# A Helical Minibinder for Carbon Monoxide Dehydrogenase

The surface that this minibinder covers on carbon monoxide dehydrogenase from Actinomycetota has two sides. On one, strands and loops present a mixture of aromatic, aliphatic and charged side chains. On the other lies a largely hydrophobic helical stretch, flanked by arginine and lysine. All structures here are computed models, and all binding outcomes are predictions drawn from them rather than measurements.

Target sequence: MRWPMAAHRVEAQRDILAEVVEVWSVLTDLDRTPKVFRSVERVERVSGQGYDVGVAWIEDRRLFGRTETETLMITLTDPPRRAVHESQSAGTRYRTEYSLHPLSLGTRLRVEFSADAGATSAARRVAWAVFGKLGAKAARMALEDDLEDIAKAVESRADR

Starting binder sequence: PLGYFRAFLIAALKLFLRESDDDDDDELKEFLREFLEKFENADSEEDFDRAIERFLERYDELQ

This is the structural model for those sequences.
Amino acid sequence: MRWPMAAHRVEAQRDILAEVVEVWSVLTDLDRTPKVFRSVERVERVSGQGYDVGVAWIEDRRLFGRTETETLMITLTDPPRRAVHESQSAGTRYRTEYSLHPLSLGTRLRVEFSADAGATSAARRVAWAVFGKLGAKAARMALEDDLEDIAKAVESRADR
Amino acid sequence: PLGYFRAFLIAALKLFLRESDDDDDDELKEFLREFLEKFENADSEEDFDRAIERFLERYDELQ
Repeated sequence: MRWPMAAHRVEAQRDILAEVVEVWSVLTDLDRTPKVFRSVERVERVSGQGYDVGVAWIEDRRLFGRTETETLMITLTDPPRRAVHESQSAGTRYRTEYSLHPLSLGTRLRVEFSADAGATSAARRVAWAVFGKLGAKAARMALEDDLEDIAKAVESRADR
Repeated sequence: PLGYFRAFLIAALKLFLRESDDDDDDELKEFLREFLEKFENADSEEDFDRAIERFLERYDELQ
């Protein structure tokens, strides 16, 4: 019997009491991510400066009791409204898309995270098929923490 | 690097065990705790994949 390909998408959003450009500024300041995101322990640039397509960095994150390492690259940016980060490890491709939508008061920041395990081992695809819904729930929890951290960083700048 | 896949698999198993009540199959719970430890302690992609393979073999036997 052939197991289905394991692909999952999760999304979260948060309304932030700040202008789009202010949210964009915090979101795209890669060198400050260890100070903004509670789960990011370290960022090391490996390609490029600033925030443009092709910029890449190593990121250590503490997730669910362990520190995991990924190399991420910016693959799309449409300032100040949209950005995509991609990474690949062990045959799984990860994509994170941020979108910013102006509101009457503030900004809606939306994030979509997806994982495509089509190039992974059969064992990983089967495990993902069995446990992927709980894994997606956990991923959504991590995204919500990130959005909260961004919101707090942006809103604390406004209180100065 | 094992990255986000390991983190989310570990999280999934922890959530499953937390939501289980005392009446659930003790053999299944012990099995899941054993493999949670193996997944957490894997230091390479090869070790992680071997742990997954053994997990699936044993899981199939429990069914």

The 63-residue binder makes most of its contacts through helix 1, with others from helices 2 and 3. Each variant is built from, and compared with, the best design so far, called the reference.

## Helix 3 and the middle of helix 1

In the presence of F5A/L56V, predicted binding appears essentially unaffected. Binder Phe5 rests against target Arg124 and Trp128; alanine gives up those contacts but keeps the backbone hydrogen bond to target Tyr94. Binder Val56 retains target Ala123 and Val126 and adds Ala127. Loss and gain may offset each other, and the starting design remains the reference.

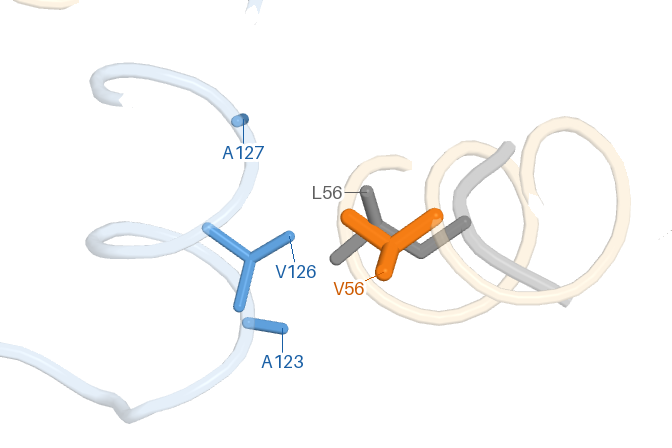
L56V beside target Ala123, Val126 and Ala127, with the old side chain gray, the new one orange and target residues blue. In every panel, a dashed line is a polar contact in that particular model; some don't hold up in repeat predictions, and the text doesn't count them.

The binder with A11G is predicted to outbind the reference and replaces it. Binder Ala11 lies against target Phe64, which glycine only grazes. Binder Leu15 gains target Met141, while binder Phe48 loosens from target Arg124. Glycine usually costs helix stability, but removing the methyl group may let helix 1 settle more comfortably.

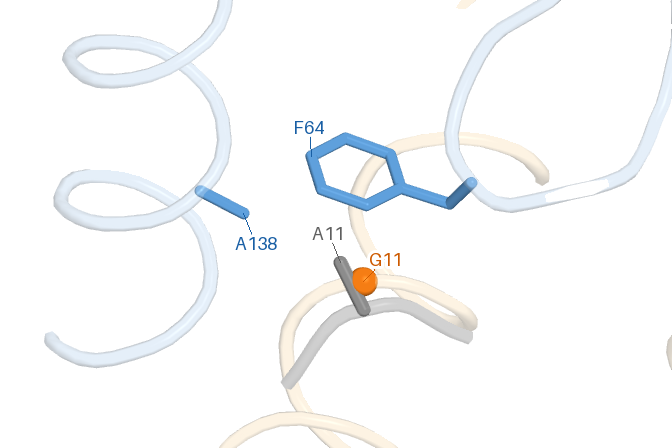
A11G near target Phe64 and Ala138.

Given F48K, modelled binding drops. Binder Phe48 has only marginal contact with target Arg124, whereas lysine hydrogen-bonds to the backbone of target Gly65. The pose shifts, and binder Tyr4 loses its backbone hydrogen bond to target Glu70. The phenyl ring may matter chiefly in supporting the binder's own fold.

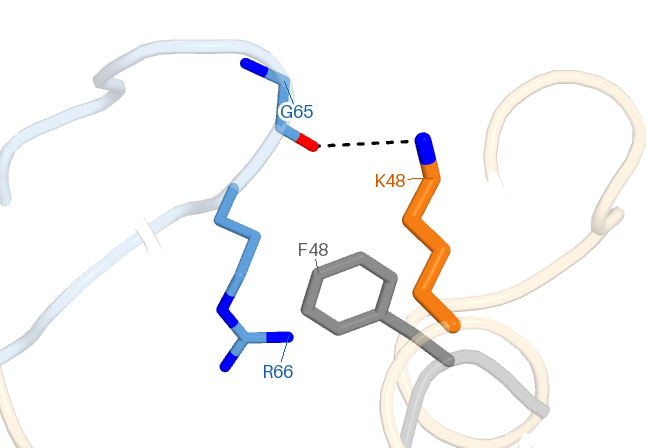
F48K near target Gly65 and Arg66, with the old binder laid onto the new pose.

With D49P, predicted binding weakens sharply. Binder Asp49 forms a salt bridge with target Arg124, while the proline variant cannot be placed reliably. Proline removes both the charge and a backbone hydrogen-bond donor, so it probably also distorts helix 3.

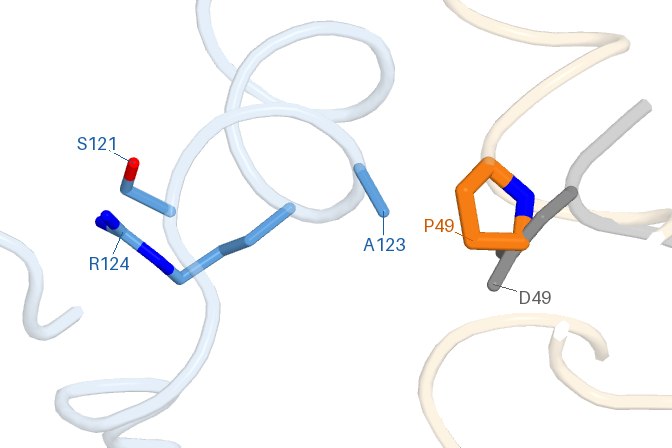
D49P near target Ser121, Ala123 and Arg124.

## Along the target's helical face

In the presence of F16W, predicted binding appears enhanced, and the edit is kept. Binder Phe16 contacts target Leu134; the larger indole spans both Leu134 and Phe131. Binder Leu9 and Ala12 also meet target Phe131 now, suggesting a more continuous hydrophobic cluster around that ring.

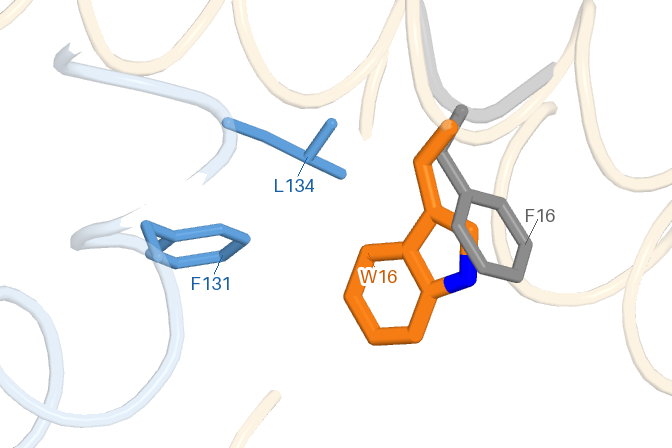
F16W beside target Phe131 and Leu134.

The binder with E19I/D49Q is predicted to underperform the reference. Binder position 19 only skirts the target before and after. At position 49, glutamine trades the salt bridge with target Arg124 for a hydrogen bond to target Ser121. The lost charge pair is a plausible cause, although neither edit is tested alone.

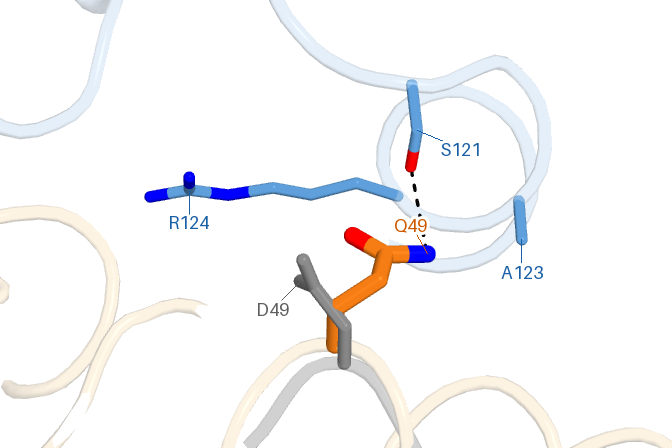
D49Q near target Ser121, Ala123 and Arg124.

Computed binding to the target, given F5L/A12P, drops. Binder Leu5 keeps target Arg124 and gains Ala90, but loses Trp128 and the backbone hydrogen bond to Tyr94. Binder Tyr4 also loses its hydrogen bond to target Glu70. Binder Pro12 adds contact with target Gly135, yet a proline within helix 1 may disturb the segment that makes those bonds.

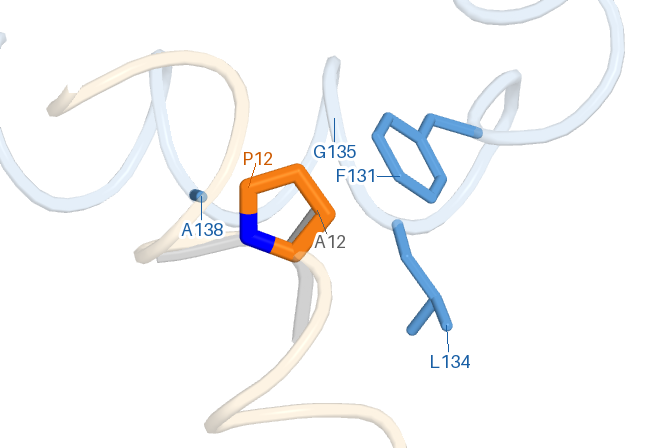
A12P among target Phe131, Leu134, Gly135 and Ala138.

With F8Q, predicted binding holds roughly steady, and the reference stands. Binder Phe8 contacts target Phe64, Phe113 and Ala139. Glutamine instead hydrogen-bonds to target His8 and lies against Trp128, so a polar partner may compensate for the lost aromatic packing.

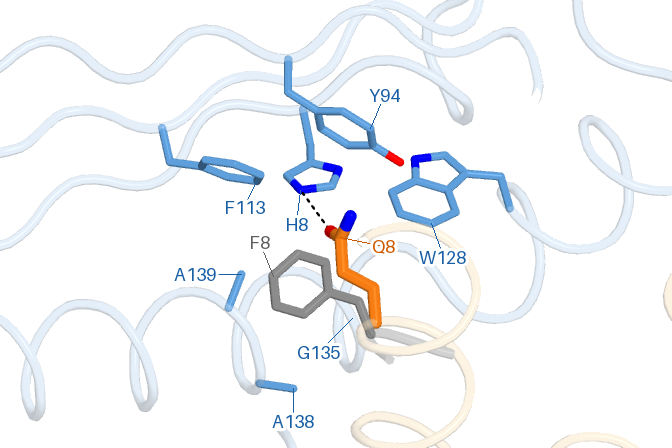
F8Q among target residues including His8, Phe113, Trp128 and Ala139.

## The target's strands and the loop at Phe64

In the presence of Y4F/R6L, predicted binding appears diminished. Binder Phe4 keeps tyrosine's packing partners, although its backbone hydrogen bond moves from target Glu70 to Tyr94. Replacing binder Arg6 removes a positive charge near target Arg66 but sacrifices the salt bridge to target Glu68. That bridge, the tyrosine hydroxyl or both may matter.

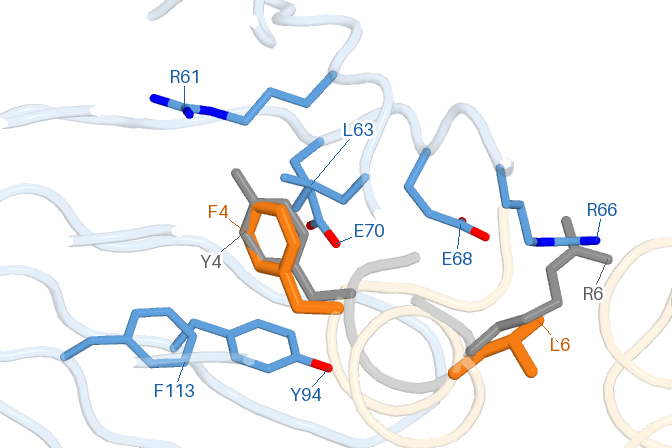
Y4F/R6L among target residues including Arg66, Glu68, Glu70 and Tyr94.

The binder with P1D/F55Y is expected to bind less well than the reference. Binder position 1 stays at the fringe of target Ser89 and Ala90, and position 55 stays against target Phe131. Binder Trp16, however, loses its contact with that ring. The added hydroxyl may unsettle the hydrophobic cluster, but its effect cannot be separated from that of P1D.

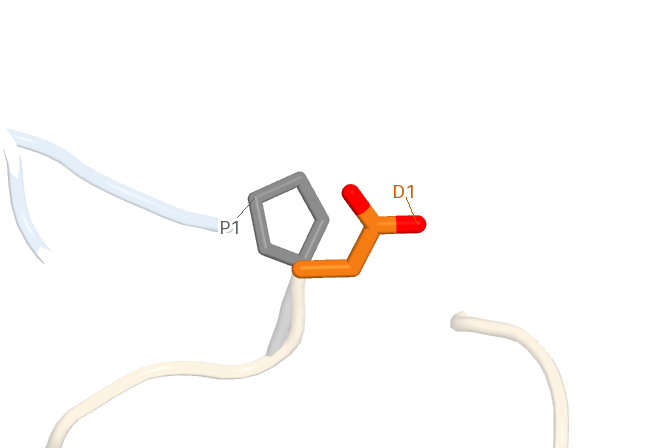
P1D, with no target residue close enough to be drawn.

Given K14R/L15F, predicted binding falls. Binder Arg14 preserves lysine's hydrogen bond to the backbone of target Phe64 and also leans on that residue, while binder Phe8 loses contact with it. Binder Phe15 meets the same target residues as leucine: Lys137, Ala138 and Met141. The bulkier pair may crowd an already filled space.

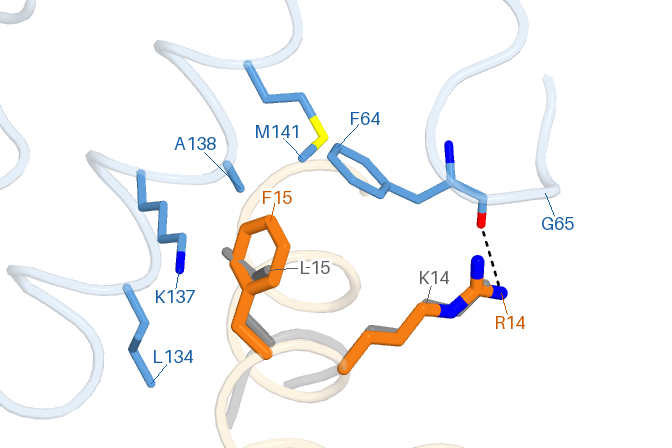
K14R/L15F near target residues including Phe64, Lys137, Ala138 and Met141.

With L9I/E40Q, modelled binding improves, and both edits carry forward. Binder Ile9 still touches target Phe131, and binder Gln40 keeps the backbone hydrogen bond to target Arg66 while losing its packing there. The larger change is at binder Phe8, which leaves target Phe64 and Phe113 for His8, Trp128 and Phe131. This repacking may explain the gain, which cannot be assigned to either edit alone.

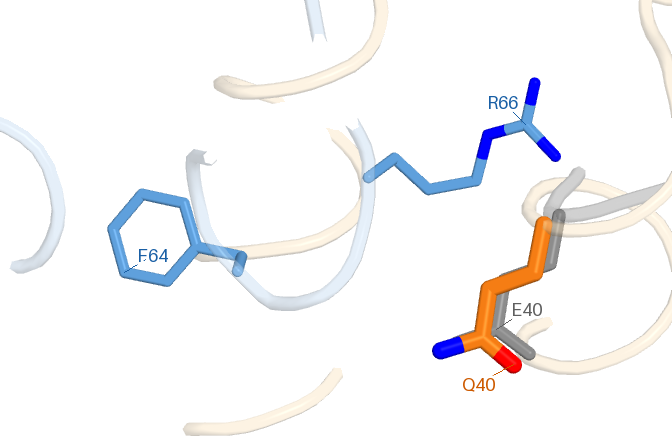
E40Q near target Phe64 and Arg66.

## The binder's N-terminal loop

In the presence of G3A/K14Y, predicted binding appears greatly diminished. Binder Gly3 only brushes the target strand, whereas alanine presses against target Glu68 and Glu70, and binder Tyr4 loses target Leu63. Binder Tyr14 still contacts target Phe64 but lacks lysine's hydrogen bond to its backbone. Crowding and the missing bond may both contribute.

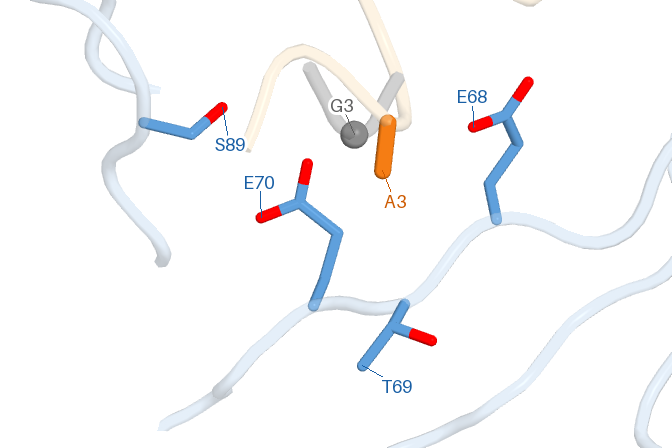
G3A beside target Glu68, Thr69, Glu70 and Ser89.

The binder with G3V/E45L is predicted to fall far short of the reference. Binder Val3 meets target Arg61 and Leu63 in a shifted pose, and binder Tyr4 loses target Leu63 and Glu70. Binder Leu45 touches target Ser89 but forfeits glutamate's salt bridge to target Arg124. Both variants that enlarge Gly3 disturb Tyr4, suggesting a need for glycine's small size or flexibility, though each carries a second edit.

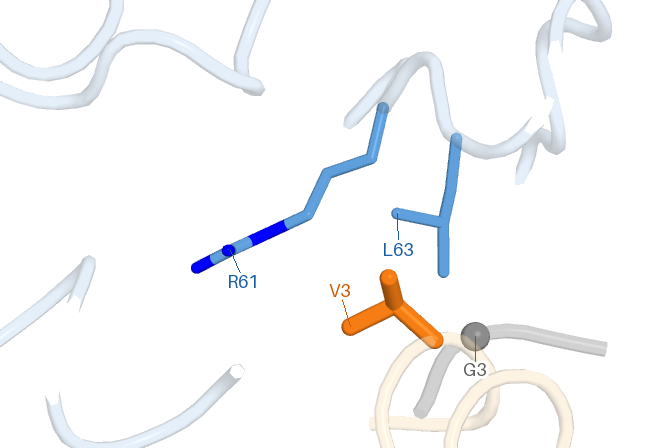
G3V near target Arg61 and Leu63, with the old binder laid onto the new pose.

## Hydrophobic side chains of helix 1

Given I10V/L13I, computed binding rises, and this variant becomes the reference. Binder position 10 remains peripheral, near target Phe64, and position 13 keeps its contact with target Phe131. A salt bridge from binder Asp43 to target Arg66 disappears. These contacts do not explain the improvement.

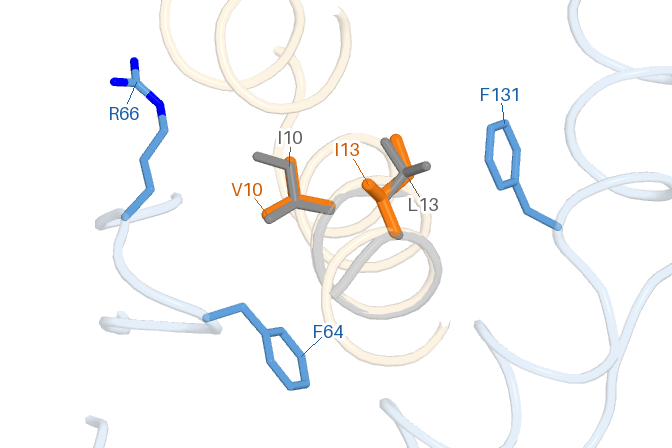
I10V/L13I near target Phe64, Arg66 and Phe131.

With F5A/L56A, predicted binding weakens greatly. Binder Ala5 again loses target Arg124 and Trp128, and binder Ala56 keeps target Val126. Binder Phe8 and Trp16 both lose target Phe131, although new contacts form elsewhere. The contrast with the tolerated F5A/L56V may reflect the smaller side chain at position 56, the changed reference or both.

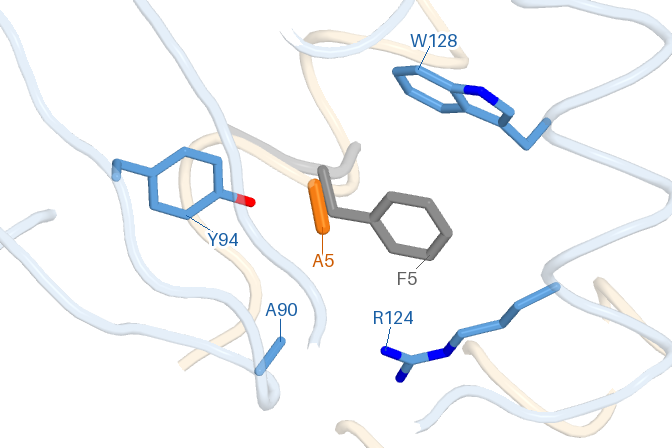
F5A among target Ala90, Tyr94, Arg124 and Trp128.

In the presence of Y4M, modelled binding appears much diminished. Methionine keeps tyrosine's contacts with target Leu63, Glu70, Tyr94 and Phe113, along with the backbone hydrogen bond, while binder Phe8 loses target His8. So small a change hardly explains the outcome; a flexible chain may fill this site less well than a rigid ring.

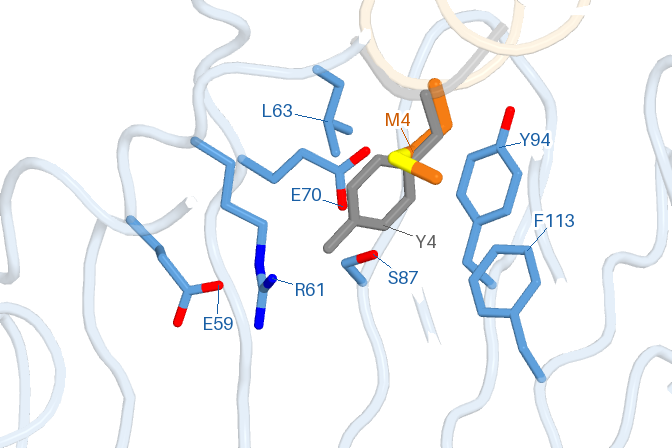
Y4M among target residues including Leu63, Glu70, Tyr94 and Phe113.

## The interface as a whole

The best design carries L9I/I10V/A11G/L13I/F16W/E40Q. It is predicted to bind far better than the starting binder, and its interface is modelled with confidence.

Final binder sequence: PLGYFRAFIVGAIKLWLRESDDDDDDELKEFLREFLEKFQNADSEEDFDRAIERFLERYDELQ

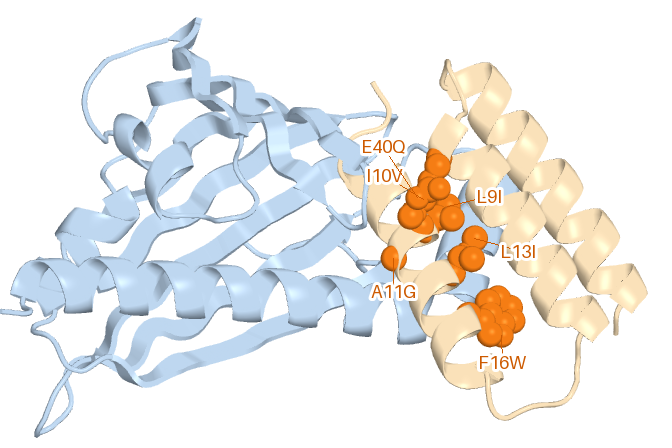
The final complex, with the target pale blue, the binder pale orange and the side chains that differ from the start as orange spheres.

The predictions favor a binder anchored on both sides of the site. Against the strands, they favor tyrosine at binder position 4, preceded by glycine, with backbone hydrogen bonds from positions 4 and 5 to target Glu70 and Tyr94. Against the helical face, they favor surrounding target Phe131 with binder Ile9, Ala12, Ile13, Phe55 and the large ring of Trp16. Binder position 11 does better with glycine than alanine, while position 8 accepts phenylalanine or glutamine in the background tested.

Around these anchors, the preferred models retain binder Arg6 for target Glu68, binder Lys14 for the backbone of target Phe64, and acidic side chains at binder positions 45 and 49 for target Arg124, although much of this evidence comes from paired edits. The predictions argue against prolines within the contacting helices, methionine at binder position 4, lysine at 48, enlarging 14 and 15 together, and trimming both 5 and 56 to alanine.